Engineer: An arginine reaches out from a strand of the target, a bacterial RNA 2',3'-cyclic phosphodiesterase, and meets acidic side chains on our 64-residue minibinder.

The target is: MDTIRSFIAIKIPDTIQEKLAGIQEKLKQADAHISWVNSENIHLTLKFLGNIQEKQVADIIAAIKESVQNIAPFQLQIGYAGAFPNIRFPRVIWVGVTDDEQNSLKTLQEDLESRLTRLGFESEQGRFQPHLTLGRVRSQKNRSNLLRAIESMTNVWVGEIPVKAIYLVQSELKPTGSEYTDLAEVKILSVK

The starting binder is: QDEFDDYLDSLFEEYFREFLLQFYGEDIVEALFNGEEIDEPYEDLIVEQFKFYIEEQGLDEEFQ

Predicted starting complex, target first:
């Protein structure tokens, strides 16, 4: 009966978090009704697992370990602003993530998804669109100002992030926002 | 302009609500429309799925 709400993620360095906070501050000038992600919690989600049982944690960690055996540490490019479902009707405001030349992120995500499906987790029906969530729109207040602000940042450049580890994260919903606890860190080892 | 934008926003919310009800159920509708608790990565996944739903239904022309 003990369940853990969890997801698998790549973490973002402090220097990139600070730049993302700067983008959030500029967007706040639109004065729209948005729940902003604490910049310290901004991350790249690889897979939402939902409620898992404590007994499943070891098998999930093993799947993550196996998924990273085929890649070396890699870099991701962070830039351009966008929104889901789209910029004209934003509900989730994000900054984009671009894969390396070897498609390391895509390879990792596809292999991980396959392994988790064999463990009984549902495969996502949509496509993987890697992104860093900045905030979530909660009403139509000042929508026109928000749209202009997002459009002004579609070409923003943030930086690069090194991917050296994958995390299994527990999520606890609190009145002040989500609290995250690392259940595991799985390092990506250099290969020759 | 403002009246048309308000109409489109209302129409968009009706499609979103119908999508949520069809694929996720009333608990998720309440969470996303009334600000109840939901896991943040799950919320993002749901909204991303709605993006693909709009595209697959051919509704993106109505919201341009």
């Amino acid at each position: 009966m003990d369940t853990i709400r969890s997801f698998i993620a790549i973490k973002i360095p402090d220097t990139i978090q600070e730049k993302l906070a700067g983008i959030q501050e500029k967007l706040k000038q639109a004065d729209a009704h948005i729940s902003w992600v604490n910049s310290e919690n901004i991350h790249l989600t690889l897979k939402f697992l939902g409620n898992i049982q404590e007994k499943q944690v070891a098998d999930i960690i093993a799947a993550i370990k196996e998924s990273v055996q085929n890649i070396a540490p890699f870099q991701l490019q962070i830039g351009y602003a966008g929104a889901f479902p789209n910029i004209r009707f934003p509900r989730v405001i994000w900054v984009g993530v671009t894969d390396d030349e070897q498609n390391s992120l895509k390879t990792l995500q596809e292999d991980l998804e396959s392994r988790l499906t064999r463990l009984g987790f549902e495969s996502e029906q949509g496509r993987f669109q890697p992104h860093l969530t900045l905030g979530r729109v909660r009403s139509q207040k000042n929508r026109s100002n928000l749209l202009r602000a997002i459009e002004s940042m579609t070409n923003v450049w943030v930086g690069e992030i090194p991917v050296k580890a994958i995390y299994l994260v527990q999520s606890e919903l609190k009145p002040t926002g989500s609290e995250y606890t690392d259940l595991a860190e799985v390092k990506i080892l250099s290969v020759k | 302009q403002d009246e048309f934008d308000d109409y489109l926003d209302s129409l968009f919310e009706e499609y979103f609500r119908e999508f949520l009800l069809q694929f996720y159920g009333e608990d998720i509708v309440e969470a996303l429309f009334n600000g109840e608790e939901i896991d943040e990565p799950y919320e993002d996944l749901i909204v991303e799925q709605f993006k693909f739903y709009i595209e697959e239904q051919g509704l993106d022309e109505e919201f341009q």

Analyst: That is the target's R136. All structures and outcomes here come from prediction, not experiment. Each variant is compared with its parent, the best design so far.

Engineer: Does the binder substitution L45A hurt or help binding?

Analyst: It is predicted to hurt. L45, on helix 3, only grazes the target's E124, yet with alanine the binder has no reliable pose. So faint a contact doesn't explain the decline.

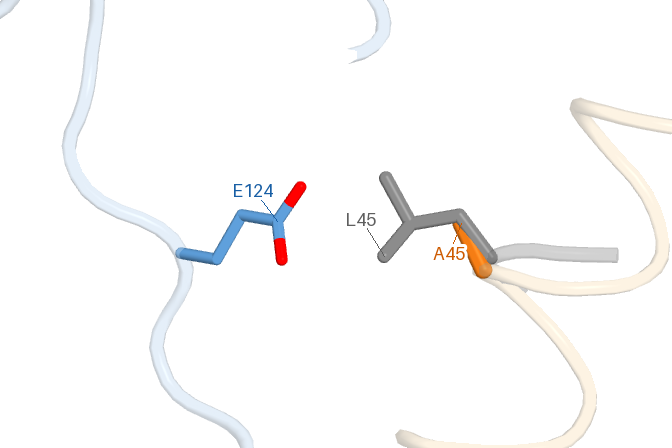
L45A near the target's E124, with the old side chain gray, the new one orange and target residues blue. In every panel, a dashed line is a polar contact in that particular model; the description keeps to bonds found in a majority of the models.

Engineer: Is the F12Q variant worse than the parent?

Analyst: No, it is predicted to bind far better. On helix 1, F12 lies against the target's P85 and F89, while glutamine keeps only F89. Elsewhere, the binder's Q49 gains packing and a backbone hydrogen bond with the target's R127. Perhaps the smaller, polar side chain lets the binder settle differently. This variant becomes the parent.

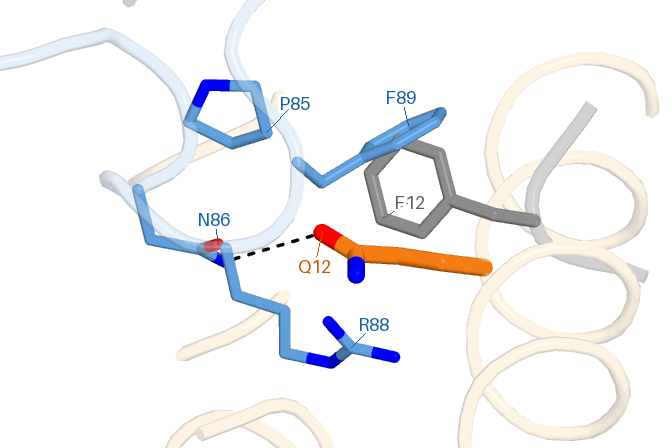
F12Q with the target's P85, N86, R88 and F89.

Engineer: How does D5E rank against that parent?

Analyst: About level in predicted binding. Either acid at this helix 1 position forms a salt bridge with the target's R88, so the extra length seems to matter little. We keep D5.

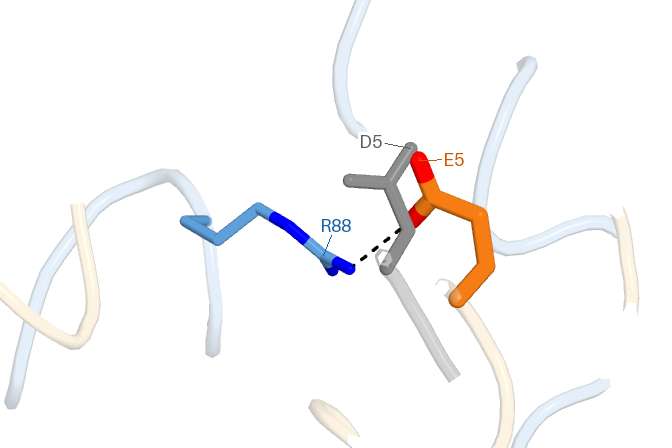
D5E with the target's R88.

Engineer: Does E40K improve binding?

Analyst: No, predicted binding declines sharply. E40, on helix 3, rests against the target's R136, forms a salt bridge with it and hydrogen-bonds to S178. Lysine would put a positive charge beside that arginine, which may be why no dependable pose emerges.

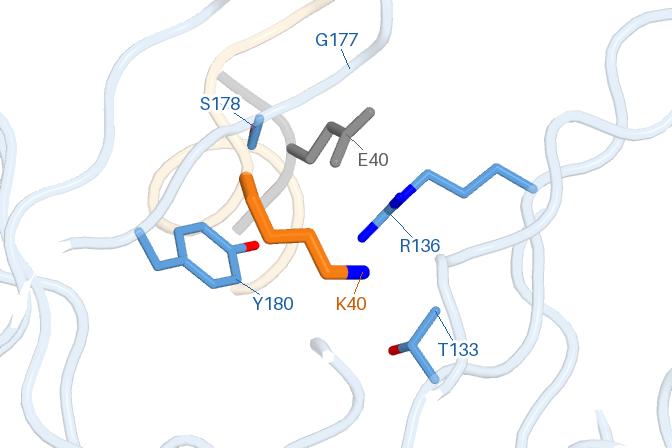
E40K with the target's T133, R136, S178 and Y180.

Engineer: Is binding lower or higher after E48K?

Analyst: Neither; the prediction is essentially unchanged. The binder's E48, on helix 3, touches the target's F84 and hydrogen-bonds to the Q129 backbone. Lysine keeps F84 and trades that bond for a salt bridge with E124. The binder's Q12 gains a hydrogen bond to the target's R91, while Q49 loses its bond to R127 and I54 leaves P85. These changes may cancel out. The parent stays.

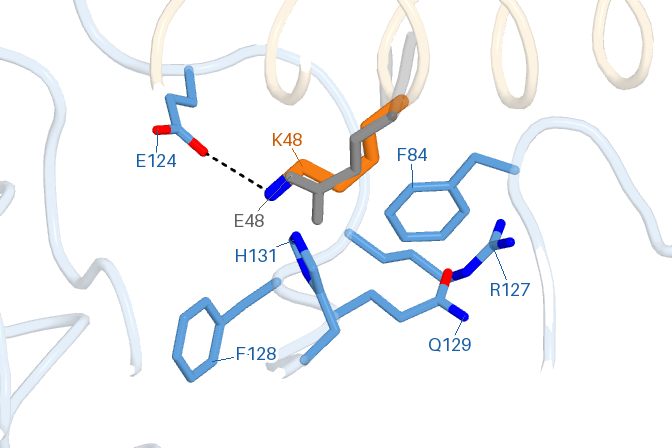
E48K with the target's F84, E124, F128 and Q129.

Engineer: Does E40M help or hurt?

Analyst: It hurts badly in the prediction, leaving the binder's placement uncertain. Methionine is neutral and cannot replace glutamate's salt bridge to the target's R136. With lysine also faring poorly, I infer that the acid itself matters, beyond avoiding repulsion.

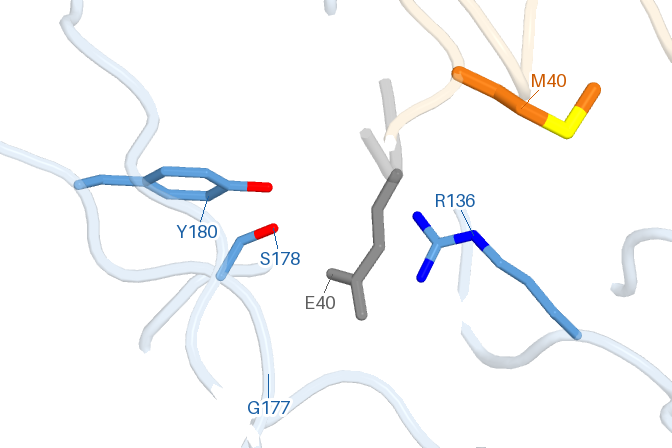
E40M with the target's R136, S178 and Y180.

Engineer: Is Q49N a worse binder than the parent?

Analyst: Yes, it is predicted to be far worse, with no trustworthy pose. From helix 3, Q49 lies along the target's R127 and hydrogen-bonds to its backbone. Asparagine has the same amide but is one carbon shorter, so it may not reach. It is also less suited to helices.

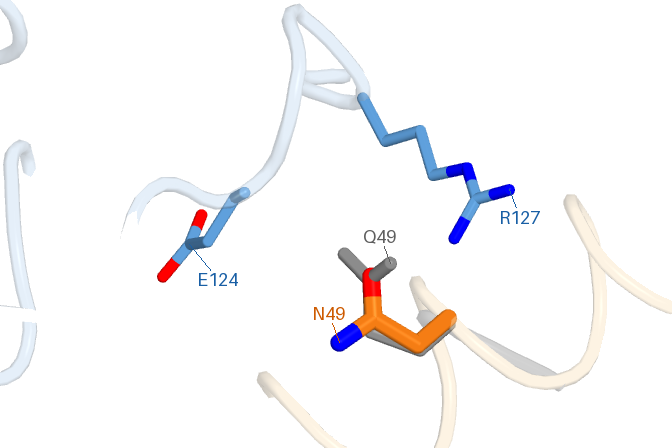
Q49N with the target's E124 and R127.

Engineer: Where does F52V rank?

Analyst: Far below the parent in predicted binding. F52, on helix 3, nestles against the target's R127 and F128, whereas valine only brushes R127. The binder's E48 and Q49 lose their hydrogen bonds to that loop, and D44 loses its packing with the target's T133. New contacts from F16 to the target's F89, and from E40 to R136 and Y180, apparently cannot compensate.

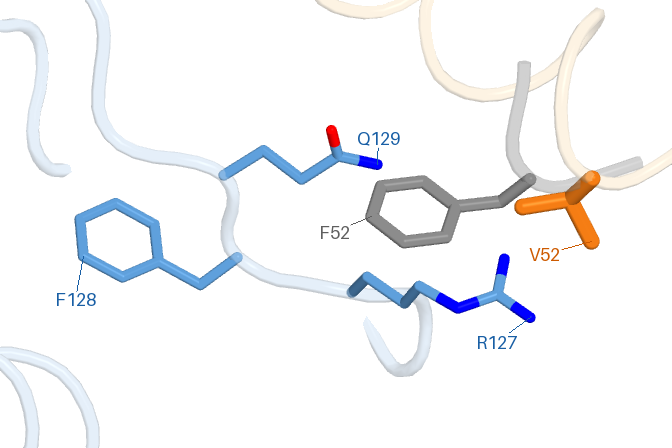
F52V with the target's R127, F128 and Q129.

Engineer: Has binding improved with E56K?

Analyst: No, it is expected to drop steeply. E56, on helix 3, forms a salt bridge with the target's R127, while lysine finds no lasting partner. The binder's E55 takes over the bridge, and F52 and E40 add contacts, but Q49 comes away from R127 and K51 loses its hydrogen bond to the target's Q129. Reversing the charge may unsettle the hold on this loop.

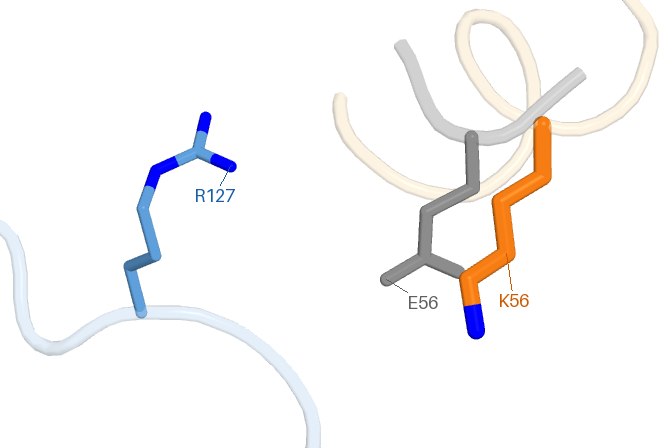
E56K with the target's R127.

Engineer: Does E56I make binding lower or higher?

Analyst: Much lower, as modelled, and the pose is unresolved. Isoleucine adds no positive charge but still removes the bridge to the target's R127, which points to the missing acid as the shared cause.

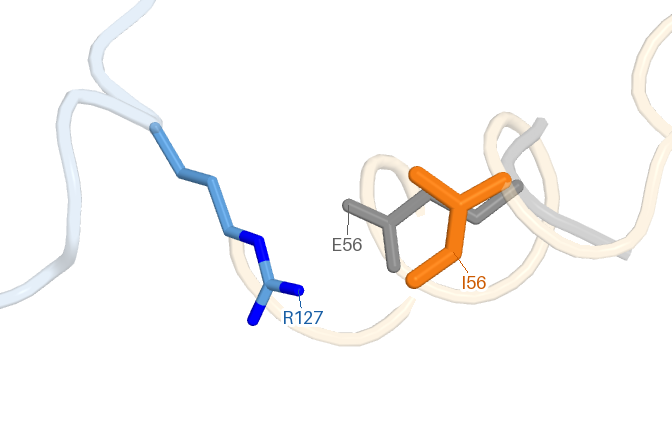
E56I with the target's R127.

Engineer: Is F52M a help or a hindrance?

Analyst: A large hindrance to predicted binding, with no convincing pose. Methionine is hydrophobic and longer than valine, but it probably cannot match a flat ring against the target's R127 and F128.

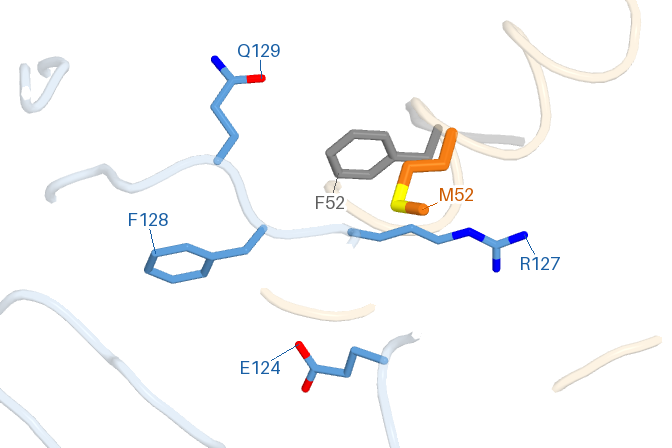
F52M with the target's R127, F128 and Q129.

Engineer: Does F16N bind worse than the parent?

Analyst: Yes, far worse in the prediction, and it cannot be placed reliably. F16, on helix 1, leans on the target's R91. Aromatic rings pack well with arginine, and a small amide likely offers too little surface. The ring may also support the binder's own fold.

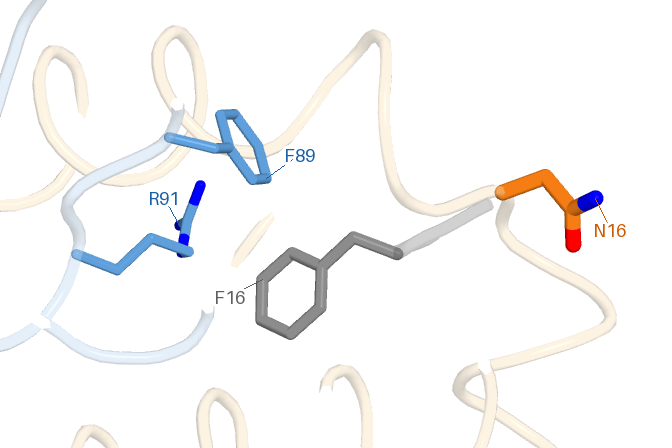
F16N with the target's F89 and R91.

Engineer: How should E56Y be ranked?

Analyst: Far below the parent in computed binding, without a secure pose. Tyrosine can stack on arginine, but it cannot form a salt bridge with the target's R127. Like lysine and isoleucine, it suggests that this parent needs the negative charge.

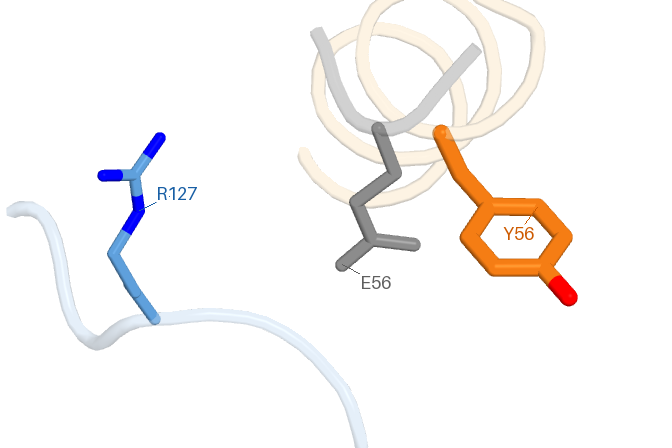
E56Y with the target's R127.

Engineer: Is binding any better with F52S?

Analyst: No, predicted binding falls a long way, and no clear pose remains. Serine is small and polar, with little to lay against the target's R127 and F128. Together with valine and methionine, it argues for an aromatic ring here.

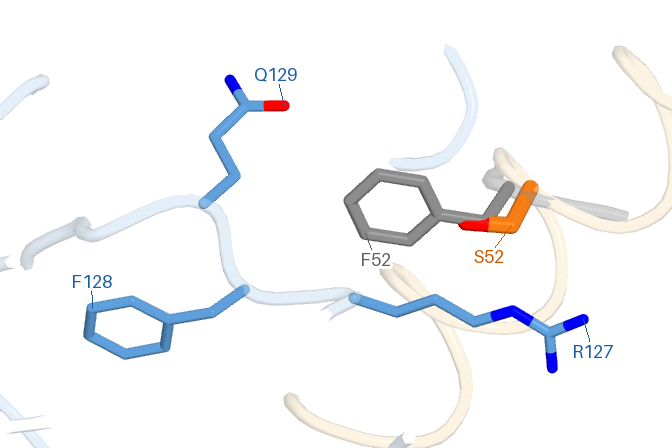
F52S with the target's R127, F128 and Q129.

Engineer: After Y42D, is binding higher or lower?

Analyst: It is predicted to be much lower, with the pose in doubt. Y42, early in helix 3, sits against the target's F48. Aspartate gives up that aromatic packing and adds charge to an already acidic stretch of the binder. Either could contribute.

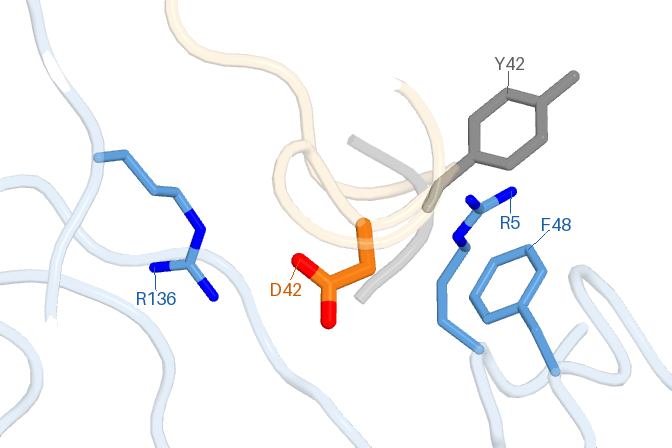
Y42D with the target's R5, F48 and R136.

Engineer: Does E48M hurt or help?

Analyst: It helps predicted binding. Methionine gives up glutamate's hydrogen bond to the target's Q129 backbone but packs against F84, F128 and Q129, while the binder's D39 loses its packing with the target's R5. Since glutamate and lysine rank alike, the sign of the charge seems unimportant, and a flexible nonpolar chain probably suits these rings better. E48M joins F12Q in the new parent.

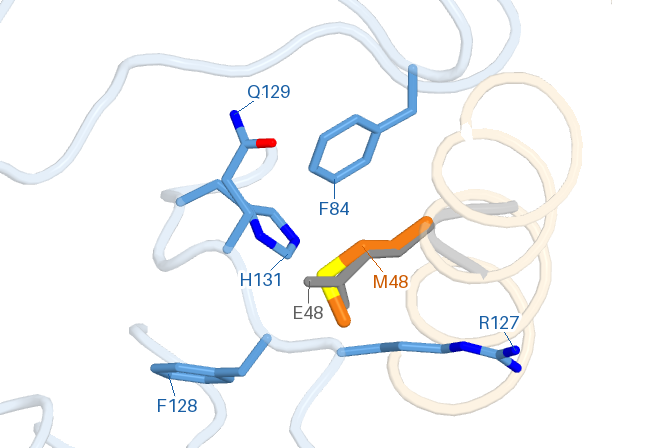
E48M with the target's F84, F128 and Q129.

Engineer: Is V47Y worse than this parent?

Analyst: No, it is predicted to bind better. V47, on helix 3, touches the target's F84, R91 and V92, and tyrosine keeps R91 and V92. On helix 1, D6 and D9 gain salt bridges to the target's R143 and R91 respectively, and Q12 trades packing on F89 for a hydrogen bond to N86. The binder's F16 leaves R91, and L45 leaves the target's E124. The ring may take F16's place against that arginine and shift helix 1 favorably. V47Y is carried forward.

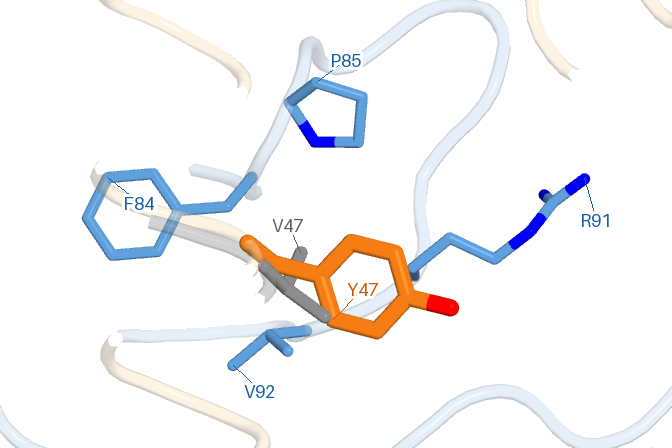
V47Y with the target's F84, P85, R91 and V92.

Engineer: Which design is best overall?

Analyst: The one combining F12Q, V47Y and E48M. It is predicted to bind far better than the start, with a confidently modelled interface.

Its sequence is: QDEFDDYLDSLQEEYFREFLLQFYGEDIVEALFNGEEIDEPYEDLIYMQFKFYIEEQGLDEEFQ

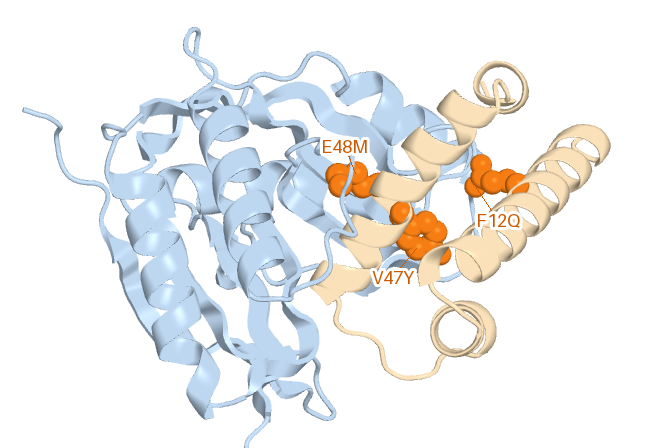
The final complex, with the target pale blue, the binder pale orange and the side chains that differ from the start as orange spheres.

Engineer: So what does this target want from a binder?

Analyst: The predictions favor acids facing its arginines and large side chains against its aromatic patches, mostly from helix 3. The binder's E40 and D44 pair with the target's R136, while helix 1 acids meet R88, R91 and R143. Along the target's R127 loop, the favored binder residues are glutamine at 49, phenylalanine at 52 and methionine at 48. E56 is worth keeping too, although E55 makes the bridge to R127 in the final model.

They also favor the binder's Y42 against the target's F48, tyrosine at binder position 47 against R91 and V92, and glutamine at 12 beside the loop bearing N86 and F89. Either aspartate or glutamate serves at binder position 5. The substitutions to avoid, by these predictions, are those that remove the binder's negative charge at 40 or 56, replace its rings at 16, 42 or 52, or shorten L45 or Q49.